Designing a minibinder against a Chitinophaga recombinase family protein

The site on this target, a recombinase family protein from Chitinophaga (possibly a single domain of it), mixes aromatic and aliphatic side chains with acidic and basic ones. A binder has to cover the nonpolar surface without stranding nearby charges away from water. All structures and binding effects described here are calculated predictions, not measurements.

Target: MKIADLYIRARCDDPARQKLMEQLQEKELEEYCIANNIKIRAKVIDNCSAGNFDRPGWSEYYDRLVSSTVWPDLILFTTWDRFTRNLENFLIVKSNLDRMQITAKAIKTNIFLEAAIRTWRSKEL

Starting binder: QSLEDQLVSVQMKMINQMSKSENKEHRRIFFKHIKSIETEKDVEKLISVMKQRLPSKYHPYIDEIEKLMKELVRQQQ

Here is the predicted structure of the unmutated complex.
């Protein structure tokens, strides 16, 4: 049985709508985990991010992850843009996670999104 | 060479010629639309926005991207 941590990020100027967006992401991730026989270890929730690395929930989580010897198999989020809008930073973090045998995965993806990630990762060079 | 590889190659050729602002605009348009593409009509909607927002010198690349994306949609039908 694989073990996952869930990452949830909602950005909205209306607190009620923000909470609804968080609940929707959480529900979709929980349904995915049930369907795939994945155990949920932790949930990390970020409300709003003002910029590039201004994600206190992720930053605290990642710092603990890197300094720990107990890791999940998966870090799950609904779509790639929940995790980051900066593809360069995403590719760096993904590479580090891969070395720790942790798979960062969007549960909603398609071939066009995967091609776009490849395209902009190549431009980084 | 797979259709996915060809699509990546054409997009890389186009964005390598773009200014930073053009690249940012293209990325914003592309990522907004691609997660909901299921049909050739969805591809046409994305392409229409790209042609509206990007300089005409990129239209030959955009035409090739449309062709490749439509072929990929047909393969998944």
């Amino acid at each position: 049985m694989k073990i996952a941590d869930l990452y949830i990020r909602a950005r909205c100027d209306d607190p009620a709508r923000q909470k609804l967006m968080e609940q929707l992401q959480e529900k979709e991730l929980e349904e995915y985990c049930i369907a795939n026989n994945i155990k949920i270890r932790a949930k990390v929730i970020d409300n709003c991010s003002a910029g590039n690395f201004d994600r206190p929930g992720w930053s605290e989580y990642y710092d603990r992850l890197v300094s720990s010897t107990v890791w999940p198999d998966l870090i799950l989020f609904t779509t790639w843009d929940r995790f980051t809008r900066n593809l360069e930073n995403f590719l760096i973090v993904k590479s580090n996670l891969d070395r720790m045998q942790i798979t960062a995965k969007a549960i909603k993806t398609n071939i066009f999104l995967e091609a776009a990630i490849r395209t902009w990762r190549s431009k980084e060079l | 060479q797979s259709l996915e590889d060809q699509l990546v190659s054409v997009q890389m050729k186009m964005i390598n010629q773009m200014s930073k602002s053009e690249n940012k605009e293209h990325r914003r348009i592309f990522f907004k639309h691609i997660k909901s593409i299921e049909t050739e009509k969805d591809v046409e909607k994305l392409i229409s926005v790209m042609k509206q927002r990007l300089p005409s010198k990129y239209h030959p690349y955009i035409d090739e991207i449309e062709k490749l994306m439509k072929e990929l949609v047909r393969q998944q039908q």

Each step edits the template, meaning the best design so far, and is compared with it. Residues cited with numbers of 79 and above belong to the target, and lower numbers belong to the binder.

1. R27K, F31Y and L72V together make computed binding go down. In the template, R27 and F31 of helix 2 share L87 and W120, while L72 of helix 4 rests on F112. The variant has no reliable pose, so a cost from burying the tyrosine hydroxyl is only conjecture. The template stays.

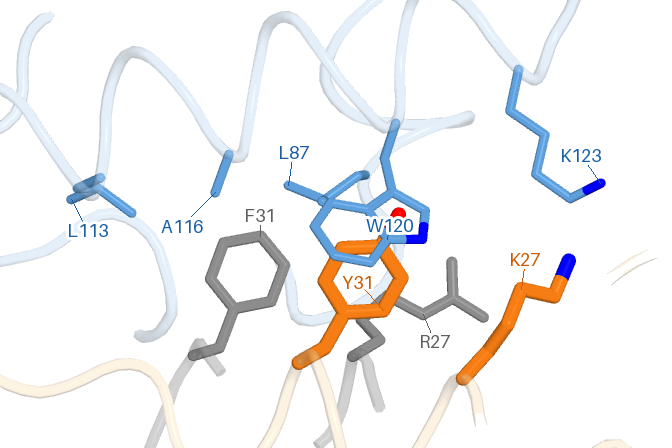
F31Y and R27K overlaid on the earlier pose near L87, L113 and W120, with old side chains gray, new ones orange and target residues blue. Only one of the repeated predictions is pictured each time, with dashes for its possible hydrogen bonds; the text follows the consensus of the predictions, so the two can differ.

2. E4K, I15V, R27M and K35F are favored by the calculation. Position 4 in helix 1 switches its salt bridge from R118 to E114, and V15 keeps the isoleucine's contacts. M27 still covers L87 and W120, now without a charge. F35 trades the lysine's salt bridge with D81 for packing against W80, D81 and N110. Better nonpolar coverage may explain the gain, and all four edits enter the template.

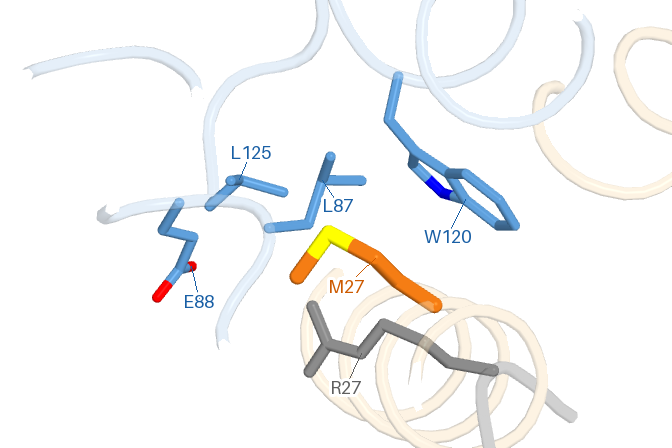
R27M beside L87, E88, W120 and L125.

3. I34K with L72H is predicted to be harmful. Both original side chains lie on F112, but in the shifted pose K34 meets D81 and H72 meets I111. I37 and V73 also leave F112, suggesting that polar replacements disrupt the cluster around this ring. Neither edit is kept.

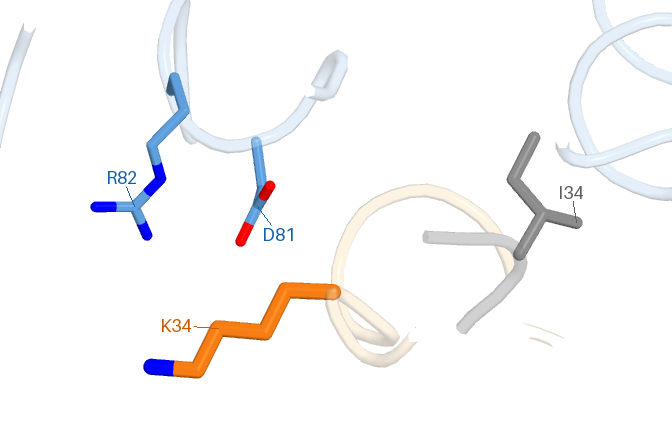
I34K near D81 and R82, with the old binder overlaid on the new pose.

4. With K24E and L72K, computed binding goes down. Position 24 moves from grazing E88 to touching W120, and R28 gains a salt bridge with E88. K72 still reaches F112, but V73 loses it and K4 comes close to the like-charged R118. These costs may outweigh the new bridge, and the template is unchanged.

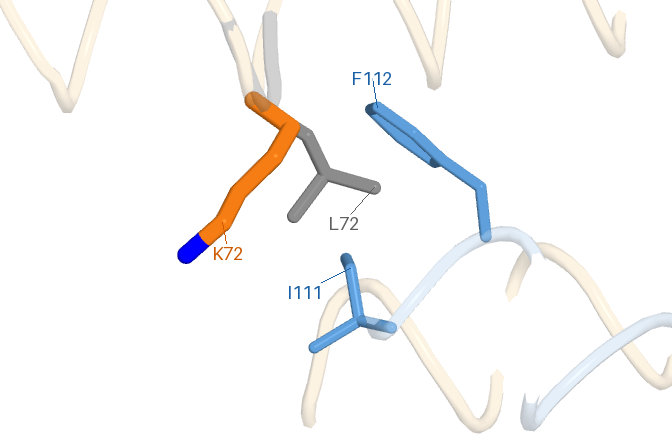
L72K near I111 and F112, with the old binder overlaid on the new pose.

5. K24W and K57Q are predicted to be beneficial. Where the lysine only brushes E88, W24 spreads over L87, E88 and L91, and its neighbor R28 forms a salt bridge with E88. Position 57 has no lasting target contact either way, so the broad indole ring is the likelier cause, though it is not tested alone. Both edits carry forward.

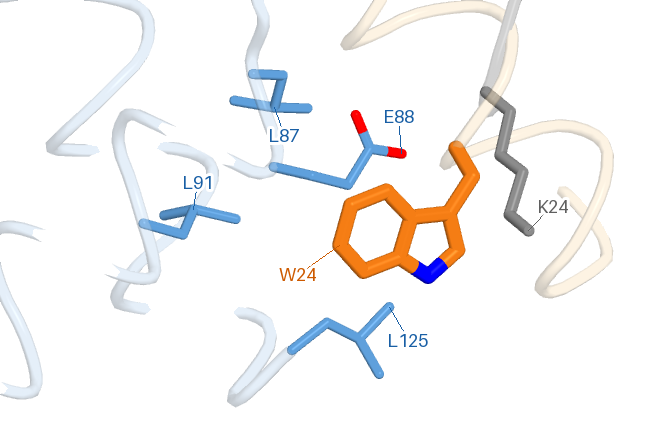
K24W with L87, E88, L91 and L125.

6. The calculation strongly disfavors D5L, V8L and F31R. The template's D5 pairs with R118, V8 touches A115 and R118, and F31 nestles among the T84–N86 loop, L87, F90, L113 and W120. No dependable pose emerges. Removing a salt bridge and putting a charge among hydrophobic residues are both plausible costs, and the edits are dropped.

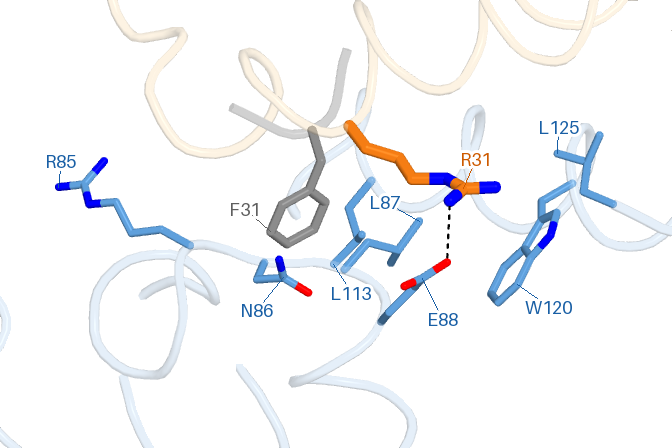
F31R near R85, N86, L87, L113 and W120.

7. N16F, N23E, M27K and R28E send computed binding sharply down. The two asparagines are marginal to the interface, whereas M27 covers L87 and W120 and R28 pairs with E88. The variant cannot be placed with confidence, but E28 would presumably repel E88 and K27 would bring charge to nonpolar surface. The template stands.

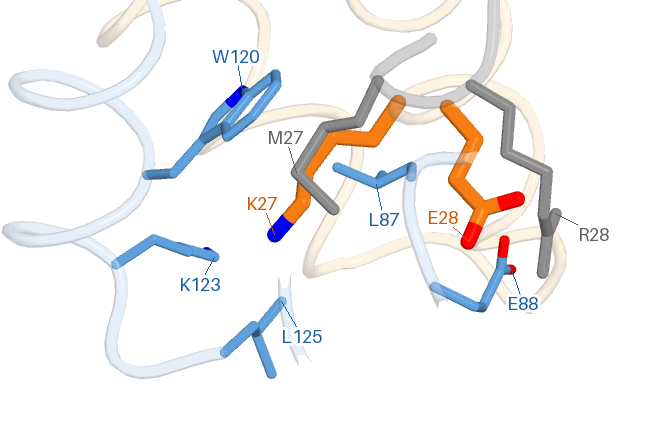
M27K and R28E overlaid on the earlier pose near L87, E88 and W120.

8. K4Q, F30L, F31D and F35Q are predicted to be highly deleterious. They remove the salt bridge to E114 and three helix 2 rings, including F30 on F112 and A116 and F35 on W80 and L113. The pose becomes uncertain, plausibly because so much hydrophobic packing goes at once. None is retained.

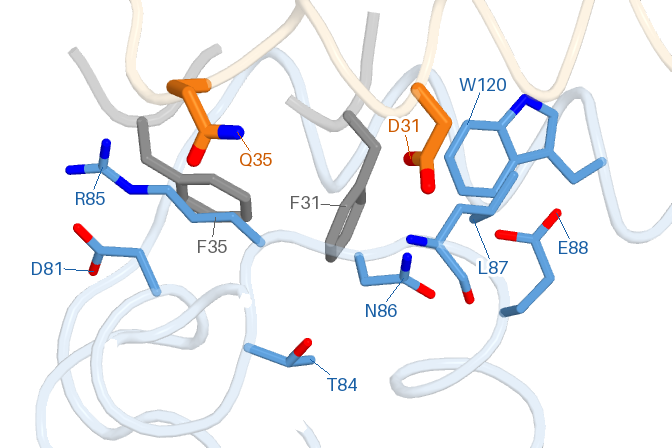
F31D and F35Q overlaid on the earlier pose near D81, R85, L87 and W120.

9. K4E, R28K and F31D are strongly disfavored by the calculation. R28K preserves the charge facing E88 and K4E restores a starting residue, so suspicion falls on the aspartate, a short, charged substitute for the ring against F90 and L113. Without a trustworthy pose this remains an inference. The template stays.

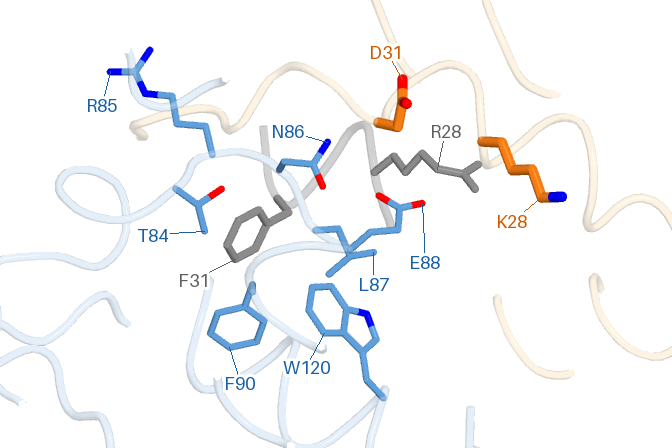
F31D and R28K overlaid on the earlier pose near L87, E88, F90 and W120.

10. For K4E, W24K and F31M, computed binding goes down. E4 pairs with R118 instead of E114, and K24 takes over the E88 salt bridge from R28 but lacks the tryptophan's leucine contacts. M31 keeps only L87 and L113. Rearranged ion pairs apparently cannot replace the packing of two rings, and the edits are discarded.

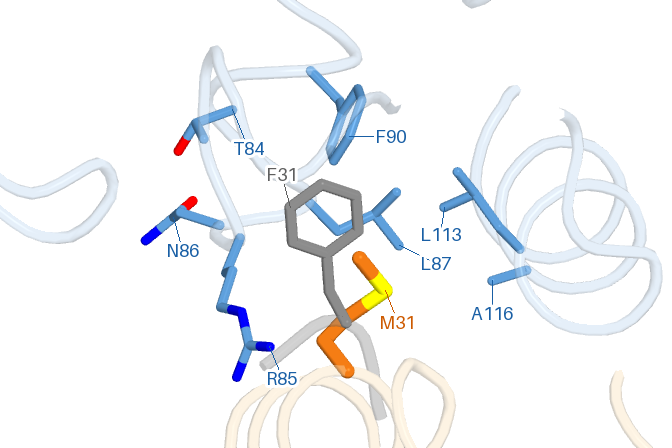
F31M among T84, R85, N86, L87, F90 and L113.

11. V15T, R28K and F31D are predicted to be very harmful. V15 lies against K123, and threonine is similar in shape. No credible pose is found, as in both earlier variants containing D31, which again points toward the aspartate without isolating it. Nothing carries forward.

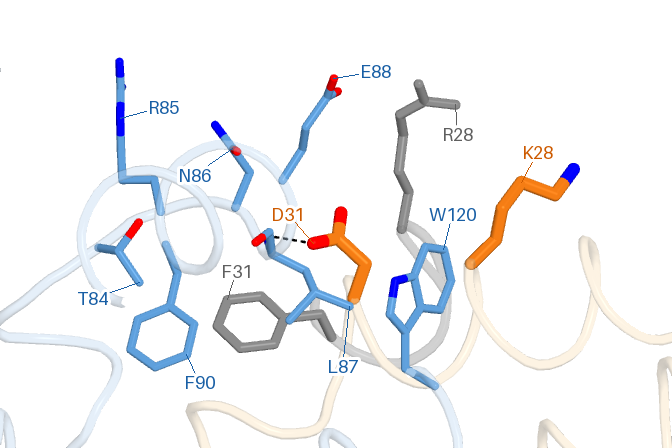
F31D and R28K near L87, E88, F90 and W120.

12. K20G with R28I drives computed binding far down. K20 only skims L125, but R28 lies along L87 and pairs with E88, and neither replacement holds a contact. W24 also loses L91, and F31 loses T84 and R85. The arginine may steady this stretch of helix 2, though glycine could also weaken the helix. The template remains.

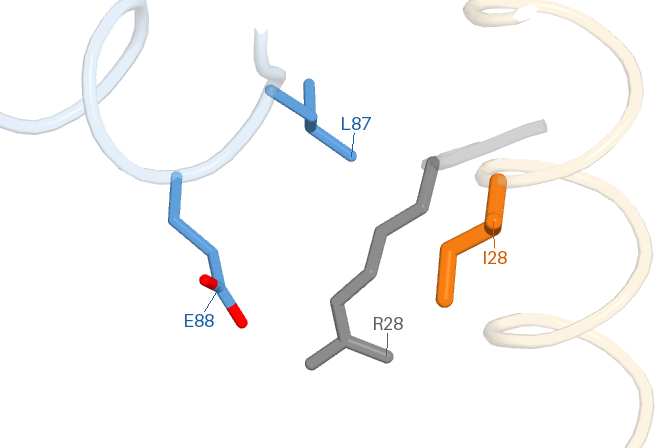
R28I beside L87 and E88.

13. M12K, N23A and I34L make computed binding go up. K12 keeps the methionine's contacts with T119 and S122, A23 settles against K123, and L34 stays on F112 and L113. L7 gains F112 and V15 gains a backbone hydrogen bond to K123, while the hydrogen bonds from position 34 to N110 and Q11 to T119 disappear. The contacts do not clearly explain the gain. All three join the template.

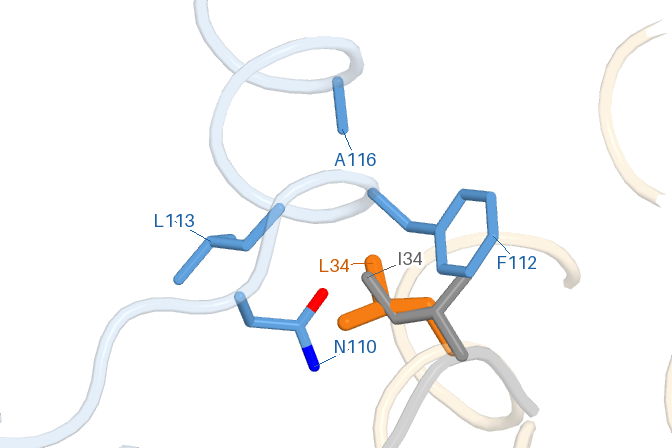
I34L with N110, F112, L113 and A116.

14. L34Y, F35I and L72E are predicted to be strongly deleterious. Y34 makes hydrogen bonds to W80 and N110 but leaves F112, as does V73. I35 touches T79 and D81 while giving up W80 and L113, and E72 sets a charge against I111 and F112. The new hydrogen bonds seem a poor exchange for nonpolar cover, and the edits are dropped.

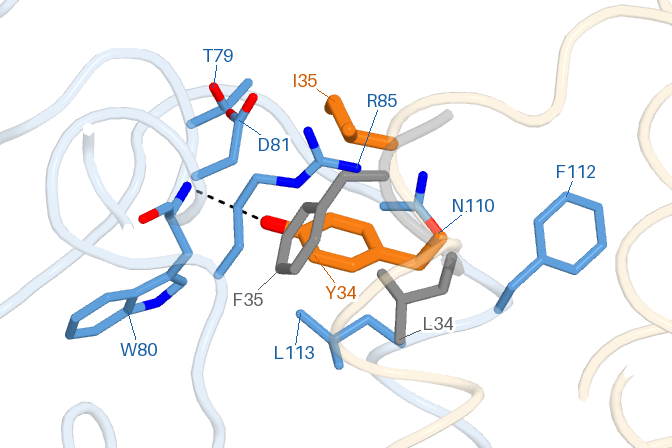
L34Y and F35I near W80, D81, N110, F112 and L113.

15. M27R and F35K are heavily disfavored by the calculation. Both restore starting residues, replacing the methionine on T119, W120 and L125 and the ring on W80, D81 and L113. The pose is unresolved, but the result suggests that at least one of these hydrophobic side chains matters. Both stay in the template.

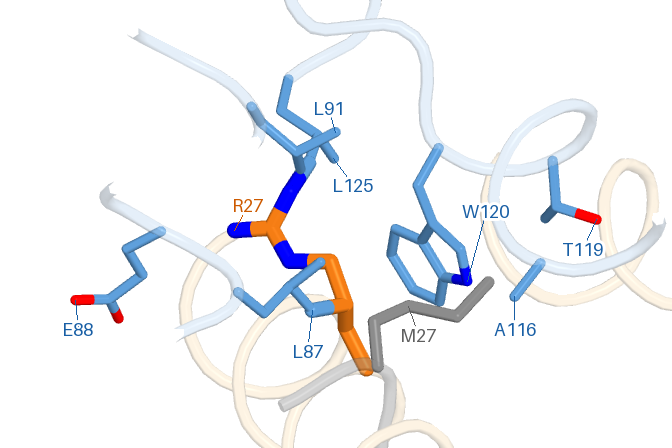
M27R near L87, T119, W120 and L125.

16. With K4I, D5N, F30L and M69E, computed binding drops steeply. I4 touches I111 instead of pairing with E114, and N5 reduces the R118 salt bridge to a hydrogen bond. L30 leaves F112 and A116 for W120, while E69 places a carboxylate against F112. Lost ion pairs and poorer cover of F112 could both contribute. None is adopted.

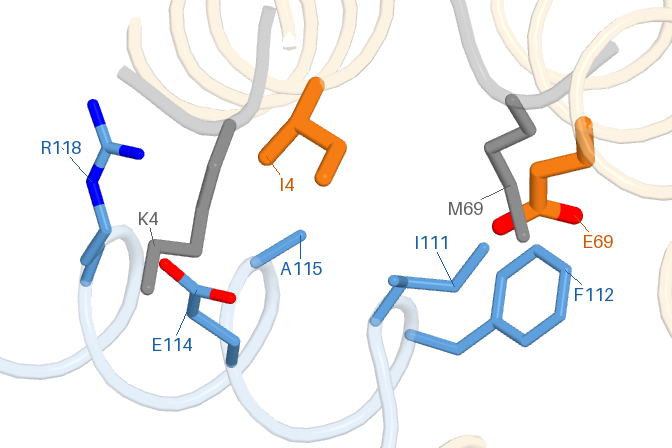
K4I and M69E near I111, F112, E114 and R118.

17. K4E, K12S, M27F and F31D are predicted to be severely harmful. They alter the contacts with E114, T119, S122 and W120, and no convincing pose results. Because D31 is present again, little can be learned about the serine or the new ring at 27. The template is unchanged.

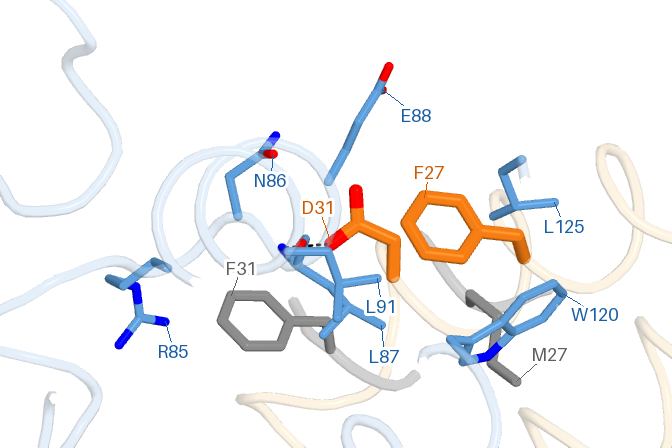
F31D and M27F near R85, L87, W120 and L125.

The best design overall is the template from step 13, which combines the edits of steps 2, 5 and 13. It has a confidently modelled interface and far better computed binding than the start.

Final binder: QSLKDQLVSVQKKMVNQMSKSEAWEHMRIFFKHLFSIETEKDVEKLISVMKQRLPSQYHPYIDEIEKLMKELVRQQQ

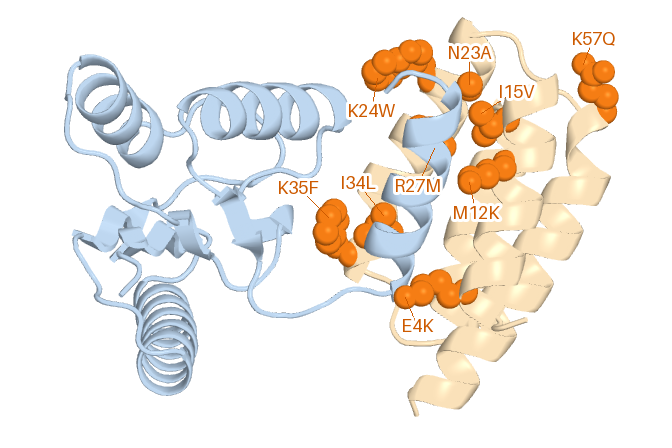
The final complex, with the target pale blue, the binder pale orange and side chains that differ from the start as orange spheres.

The predictions favor a largely hydrophobic helix 2, although no edit is tested alone. Phenylalanine at 31 fits among L87, F90, L113 and W120, and every variant replacing it is disfavored. Around it, the preferred set is tryptophan at 24 over L87 and L91, methionine at 27 on W120, and phenylalanine at 35 against W80. The target's F112 is best enclosed by nonpolar side chains: L7, F30, L34, I37, M69, L72 and V73.

Charges are favored where they have partners, with R28 facing E88, D5 facing R118 and K4 facing E114. The calculations argue against removing the arginine at 28, shrinking the aromatic side chains, or placing polar and charged groups at 31 or around F112.